Biochemist: The target is Orf85. Where does our antibody Fv sit on it?

Structural biologist: Across a helix and neighboring strands and loops. Every structure here is computed, as is every gain, loss or lack of change; none is measured.

Biochemist: The target sequence is: MKVKLFEESASKYLEDAINDFLEKEGPLTIEKIKYQVTPWDMGDSGLAFSALMIYEKYDRDEMNYEFKDVIDE

The starting antibody is: VH: QVQLVQSGAEVKKPGSSVKVSCKASGYTFSTFGISWVRQAPGQGLEWMGRIILHLGTTNYAQKFQGRVTITADKSTSTAYMELSSLRSEDTAVYYCARNKHPFEGRIVLGYWGQGTTVTVSS VL: QSVLTQPPSASGTPGQRVTISCSGSSSKIAKRGINWYQQLPGTAPKLLIYDDDERDRGVPDRFSGSKSGTSASLAISGLQSEDEADYYCAAYDYILEADVFGGGIKLTVL

A model of the two together, with the target as the first chain:
């Protein structure tokens, strides 16, 4: 079980970040994505577009659900 | 007003390390990414890496992986870049630069420090 | 190595419109928003244009950015002697989680 946080200044850039991450990591299973848009004001103002992705990687996650079916040990 | 004030010029011998500071003011320090960019004499800009405190992330250019360490101290609003195993090719001006927007994972360098000259010579 | 390619120099005369180019791969960097930085002699770089065509605060509207295919351009209209500087394009690589600068272009005003 792994998590990845994404934050960007526009929804398009958040989408780009997520899609590029999925391409980079290869096969994975997404358990959940939480999406939030939060206004900020620090003299200037804008929106923070954030996502929390909870996922499992097949290559790594095969080892995670590989129970101790230890046949040679 | 946003300010990034860097530490003074340094002269170093090959094989040593240098640590440059970048004191930030005029904004909420932890929510903006800070990058380090260097420029060798007569050469172009070269991105070295960055830190974003509130995400707990650091990223380094592959060229510097293993030699550069970027840290920050929230209590003093200061970022640091340390470059080890110095060579004459590391002679450059080193800049810190803040992202234009807070809460932004992509890099757009909206504010720059004055630069710190590091000279590596024997 | 830079994945963003700029010619090493360009020149123009006062009042002229000049265009400074930046090219790269279509899929990873050039399509992700190009930023432009100006570096006056002896000074730190300054952000001019971000996200292909957005002017930073206080940048005169005679500076404009555009992008078509694998090429991005910075146009300077009404060229002035104080525009003599080095100009860098840059893009963020989401795969490497790294920023990439072009090699820079020296603009001379004749």

Numbering is sequential along each chain. HC and LC mark heavy- and light-chain residues; unmarked residues are the target's. What does LC Y94H + LC E97Q do?

Structural biologist: LC Y94 rests against D16, A17 and D20, while LC E97 forms a salt bridge with K4. The pair is expected to hurt badly. No reliable pose emerges, perhaps because helix packing and charge pairing suffer together.

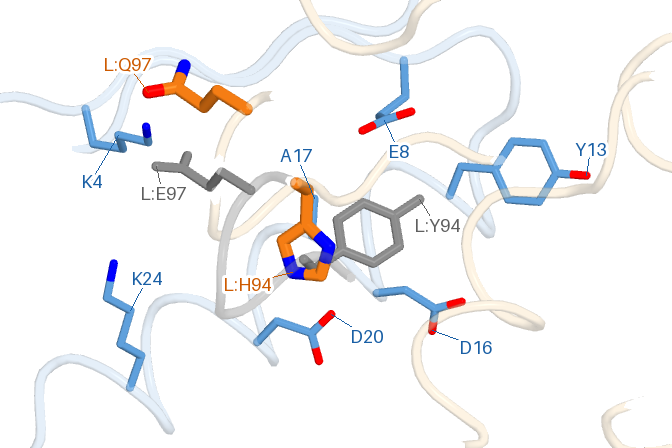
LC Y94H + LC E97Q near K4, D16, A17 and D20, with old side chains gray, new ones orange and target residues blue. Dashes in these pictures mark polar contacts in a single prediction; some don't hold up in repeat predictions, and the text doesn't count them.

Biochemist: And HC L55K + HC P102V?

Structural biologist: HC L55 touches E7; HC P102 lies against W40 and M42. This design is predicted to bind more weakly, and its placement is uncertain. Proline's rigidity may support the loop.

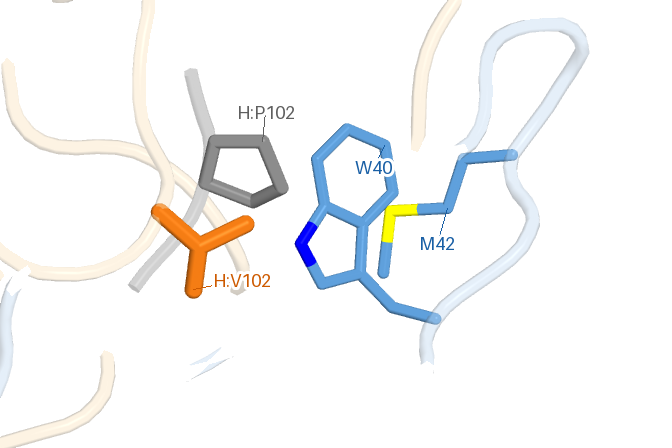
HC P102V overlaid on the earlier pose, beside W40 and M42.

Biochemist: HC H54N + LC R32I?

Structural biologist: HC H54 hydrogen-bonds to E7, and LC R32 pairs with D16 and D20. The mutations are expected to reduce affinity. The pose is unclear, but isoleucine offers those acids no polar partner.

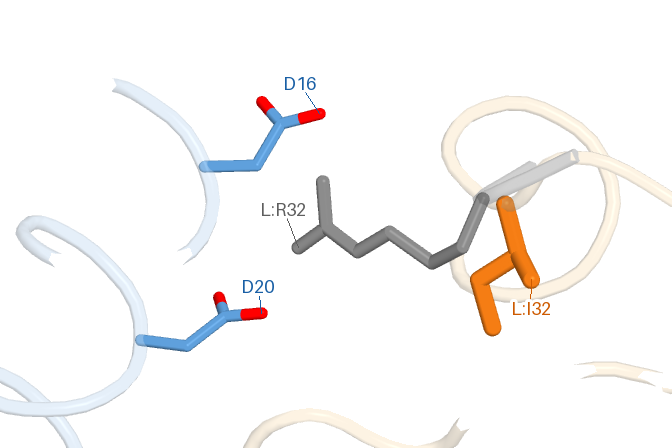
LC R32I beside D16 and D20.

Biochemist: What about HC H54Y + HC P102F?

Structural biologist: The histidine contacts E7, the proline W40 and M42. Replacing both is predicted to impair binding severely, leaving no dependable pose. Larger rings may crowd the strands.

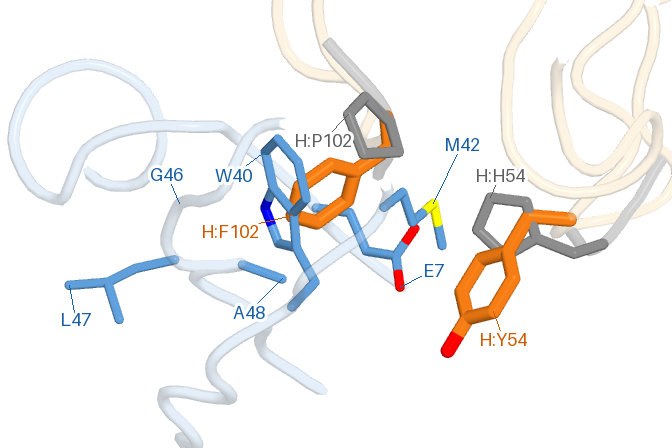
HC H54Y + HC P102F overlaid on the earlier pose, near E7, W40 and M42.

Biochemist: HC H101E + HC F103Y + HC E104S?

Structural biologist: HC H101 touches W40; HC F103 meets E7, W40, M42 and A48; HC E104 bonds to S9 near the like-charged E8. Predicted binding is essentially unchanged, so the start remains the incumbent. The new glutamate bonds to S9 and the serine to E8, while tyrosine preserves most ring contacts. Gains and losses may cancel.

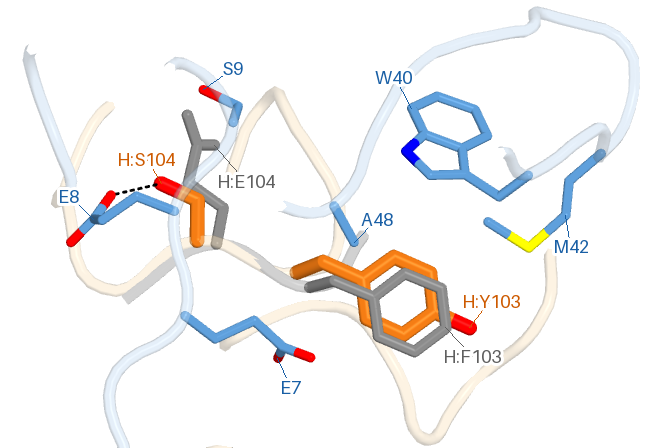
HC F103Y + HC E104S near E8, S9 and W40.

Biochemist: HC G105Q + LC I95H?

Structural biologist: HC G105 hydrogen-bonds through its backbone to E7 and E8; LC I95 touches D20 and K24. This pair is expected to help and becomes the incumbent. Glutamine keeps the E7 backbone pairing, adds another bond there and packs against F6 and E7; histidine adds a backbone bond with K24. Either could contribute.

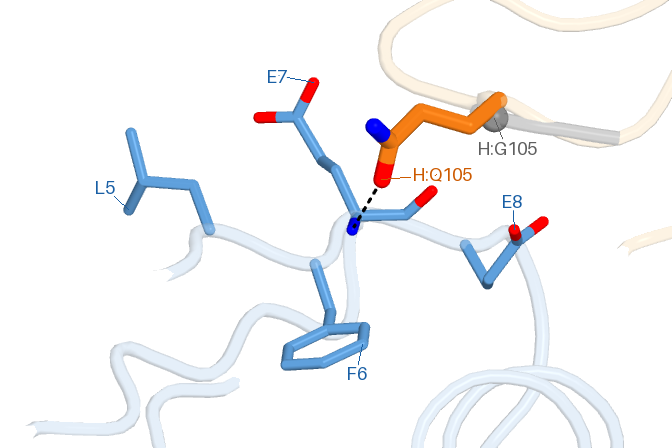
HC G105Q beside F6, E7 and E8.

Biochemist: From there, HC Q105F + LC R32H?

Structural biologist: HC Q105 holds F6 and E7, while LC R32 now lacks a stable partner. Expected affinity stays similar, and neither mutation is kept. Phenylalanine reaches L5 and histidine bonds to D20, possibly offsetting lost hydrogen bonds to E7 and Y13.

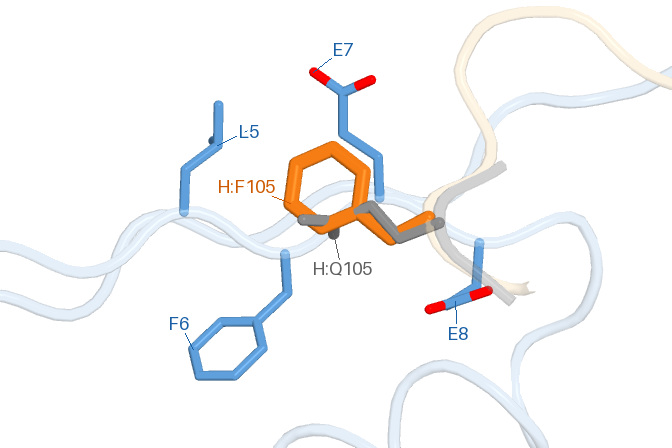
HC Q105F beside L5, F6 and E7.

Biochemist: HC R106Y + LC H95S?

Structural biologist: HC R106 lies against E8 and Y13, and LC H95 against K24. The design is predicted to bind far more weakly, with no trustworthy pose. Positive charge near E8 may matter.

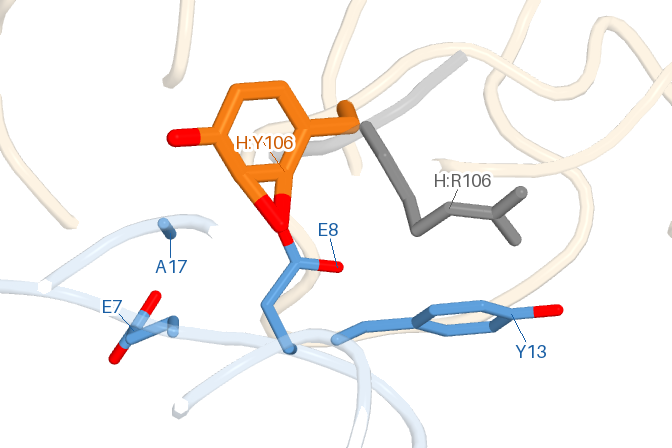
HC R106Y near E8 and Y13.

Biochemist: How about HC F32T + HC H101Y + HC R106W?

Structural biologist: HC F32 grazes M42, HC H101 touches S9, and HC R106 contacts E8 and Y13. Together the mutations are expected to hurt greatly. The complex is poorly defined; losing arginine is again a suspect, though not isolated.

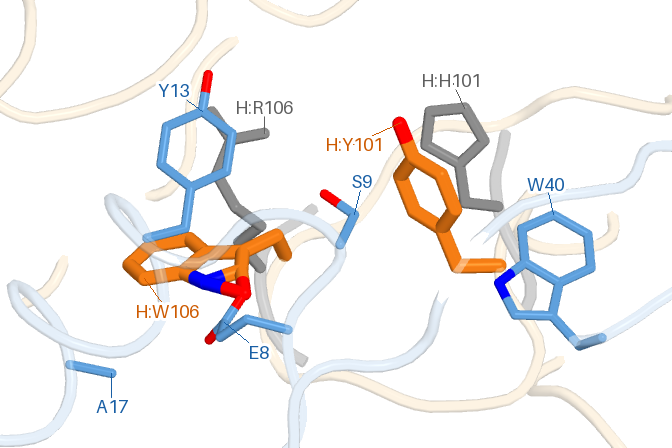
HC H101Y + HC R106W near E8, S9, Y13 and W40.

Biochemist: HC T31V + LC R32Y?

Structural biologist: HC T31 touches M42; LC R32 still has no lasting contact. The pair is predicted to improve binding and is carried forward. Valine keeps M42, while tyrosine lies along Y13, D16 and A17, bonding to D20 and the helix backbone. A ring with a hydroxyl plausibly suits this partly polar surface. HC R106 also gains a salt bridge with E8, and LC K28 with E23.

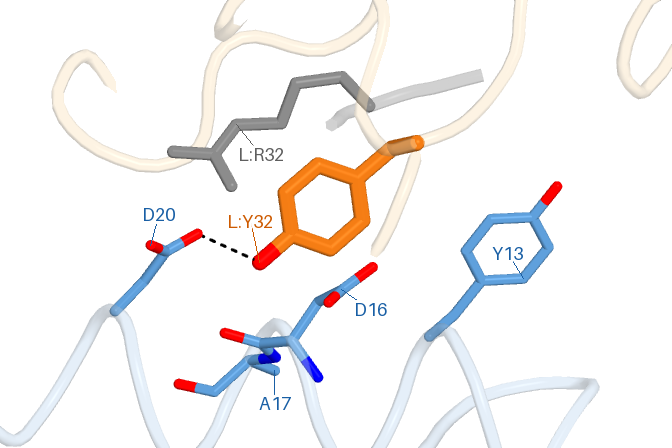
LC R32Y beside Y13, D16, A17 and D20.

Biochemist: HC H101L + HC Q105K + LC Y94I?

Structural biologist: HC H101 meets S9 and W40, HC Q105 holds F6 and E7, and LC Y94 covers A17, D20 and F21. This combination is expected to reduce affinity sharply. Without a credible pose, I cannot apportion blame.

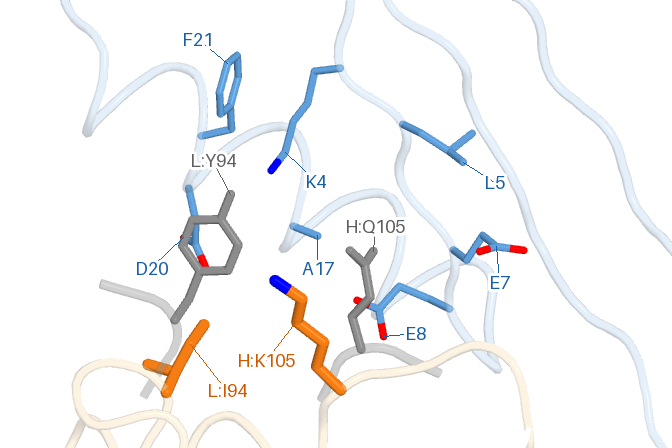
HC Q105K + LC Y94I near E7, A17, D20 and F21.

Biochemist: And LC K31L + LC E97G?

Structural biologist: LC K31 contacts K12 and D16 and forms a salt bridge with D20; LC E97 only brushes K24. The changes are predicted to impair binding. Leucine scarcely reaches D16 and glycine has no steady partner, suggesting that the acidic helix prefers lysine.

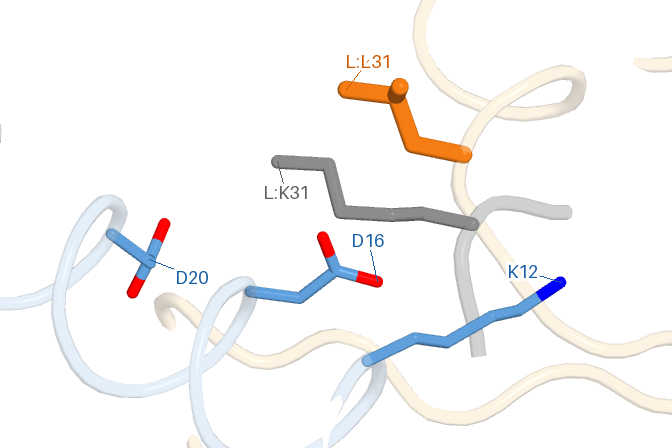
LC K31L near K12, D16 and D20.

Biochemist: HC P102L + LC K31R?

Structural biologist: Proline sits against W40 and M42, lysine against K12, D16 and D20. This design is predicted to bind much more weakly. Leucine keeps proline's partners, and arginine retains the D20 bridge but loses K12. Neighboring HC F103 leaves W40 and M42, so the loop may have shifted.

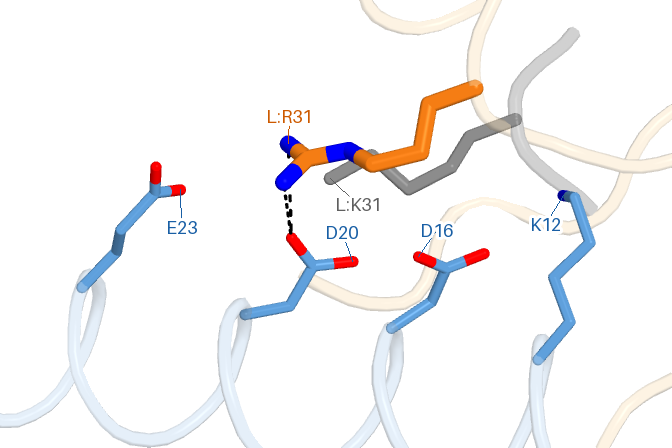
LC K31R near K12, D16 and D20.

Biochemist: HC F103R + LC K28H + LC H95D?

Structural biologist: HC F103 contacts E7, W40, M42 and A48, LC K28 pairs with E23, and LC H95 meets K24. These mutations are expected to hurt substantially. Arginine engages E7 and S50 but abandons the hydrophobic patch, while the E23 bridge and K24 packing disappear. The new polar contacts apparently cannot compensate.

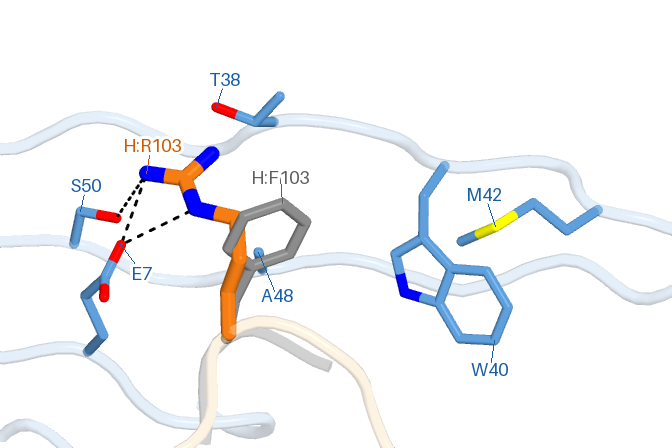
HC F103R among E7, W40, M42, A48 and S50.

Biochemist: What of HC L55I + HC F103L + LC Y94F?

Structural biologist: HC L55 touches L5 and E7, HC F103 covers that patch, and LC Y94 meets A17, D20 and F21. The trio is expected to reduce affinity. Isoleucine keeps only L5 and leucine only A48, whereas phenylalanine preserves the helix contacts. Lost strand packing seems the likelier cause.

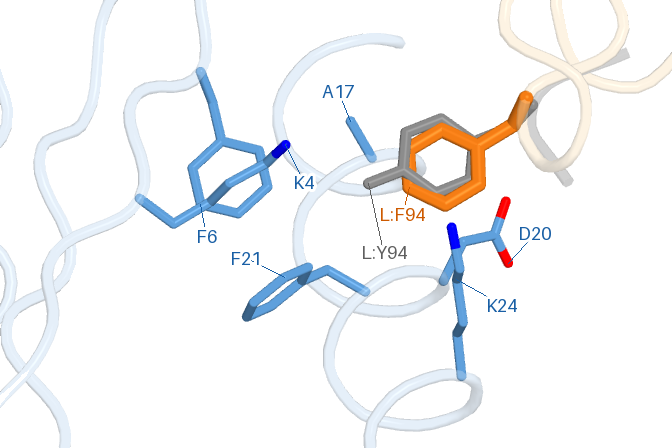
LC Y94F beside A17, D20 and F21.

Biochemist: HC F32Y + LC A30G + LC D99L?

Structural biologist: HC F32 touches M42; the other two have no consistent target contact. This design is predicted to bind more tightly and becomes the incumbent. Tyrosine keeps M42, and the LC pair remains unengaged. HC T28 gains M42 as HC F103 loses it, and LC D51 regains its Y13 bond. The contacts offer no clear explanation.

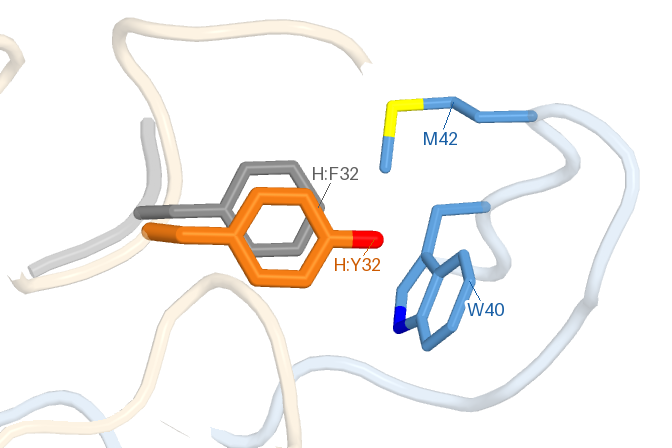
HC F32Y near W40 and M42.

Biochemist: HC Y32F + LC G33A + LC H95I?

Structural biologist: HC Y32 touches M42, LC G33 skims Y13, and LC H95 holds K24. The set is predicted to impair binding. Phenylalanine keeps M42, and isoleucine meets D20 and K24. Alanine now presses on Y13 while LC Y32 loses that contact and its D16 bond, suggesting the added methyl displaces it.

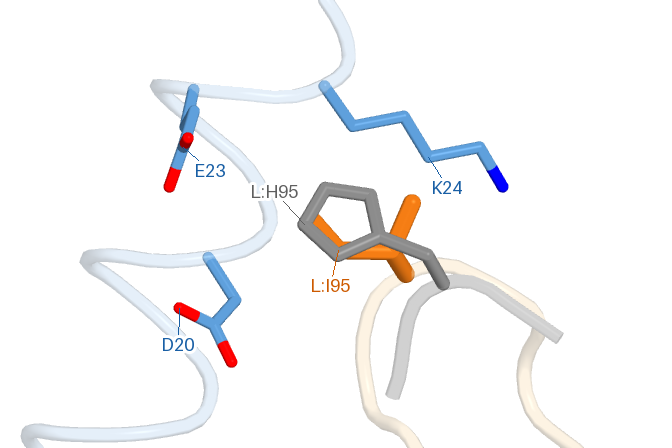
LC H95I beside D20, E23 and K24.

Biochemist: HC P102W + HC F103K?

Structural biologist: Proline contacts W40 and M42; phenylalanine contacts E7, W40 and A48. Replacing them is expected to reduce affinity greatly. Tryptophan takes W40 and A48, and lysine E7 and A48, but HC T28, HC V31 and HC Y32 all lose M42. The bulk may push their loop away.

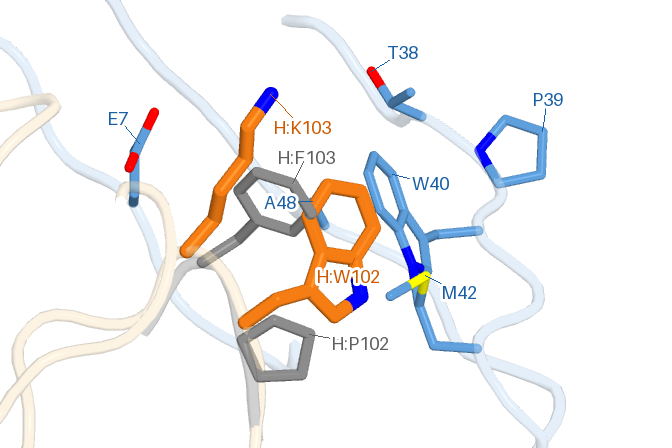
HC P102W + HC F103K near E7, W40, M42 and A48.

Biochemist: Which design is best overall?

Structural biologist: The one carrying HC T31V + HC F32Y + HC G105Q + LC A30G + LC R32Y + LC I95H + LC D99L. It is predicted to bind far more tightly than the start, with a confidently modelled interface.

Its sequence is: VH: QVQLVQSGAEVKKPGSSVKVSCKASGYTFSVYGISWVRQAPGQGLEWMGRIILHLGTTNYAQKFQGRVTITADKSTSTAYMELSSLRSEDTAVYYCARNKHPFEQRIVLGYWGQGTTVTVSS VL: QSVLTQPPSASGTPGQRVTISCSGSSSKIGKYGINWYQQLPGTAPKLLIYDDDERDRGVPDRFSGSKSGTSASLAISGLQSEDEADYYCAAYDYHLEALVFGGGIKLTVL

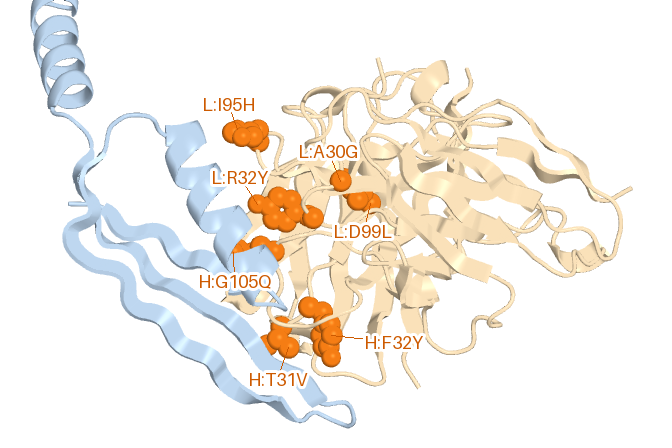
The whole final complex, with the target pale blue, the binder pale orange and side chains differing from the start as orange spheres.

Biochemist: So what does this target want?

Structural biologist: Mutations always came in groups, so individual preferences are inferences. Along the strands, the predictions favor proline at HC 102 and an aromatic ring at HC 103 against W40, glutamine or phenylalanine at HC 105 pairing with the E7 backbone, and arginine at HC 106 beside E8. HC V31 and HC Y32 cover M42.

Along the helix, they favor tyrosines at LC 32 and LC 94, lysines at LC 28 and LC 31 facing E23 and D20, and histidine at LC 95 by K24. They argue against enlarging HC P102 or LC G33, putting charge at HC 103, or stripping the positive charges that pair with the target's acids.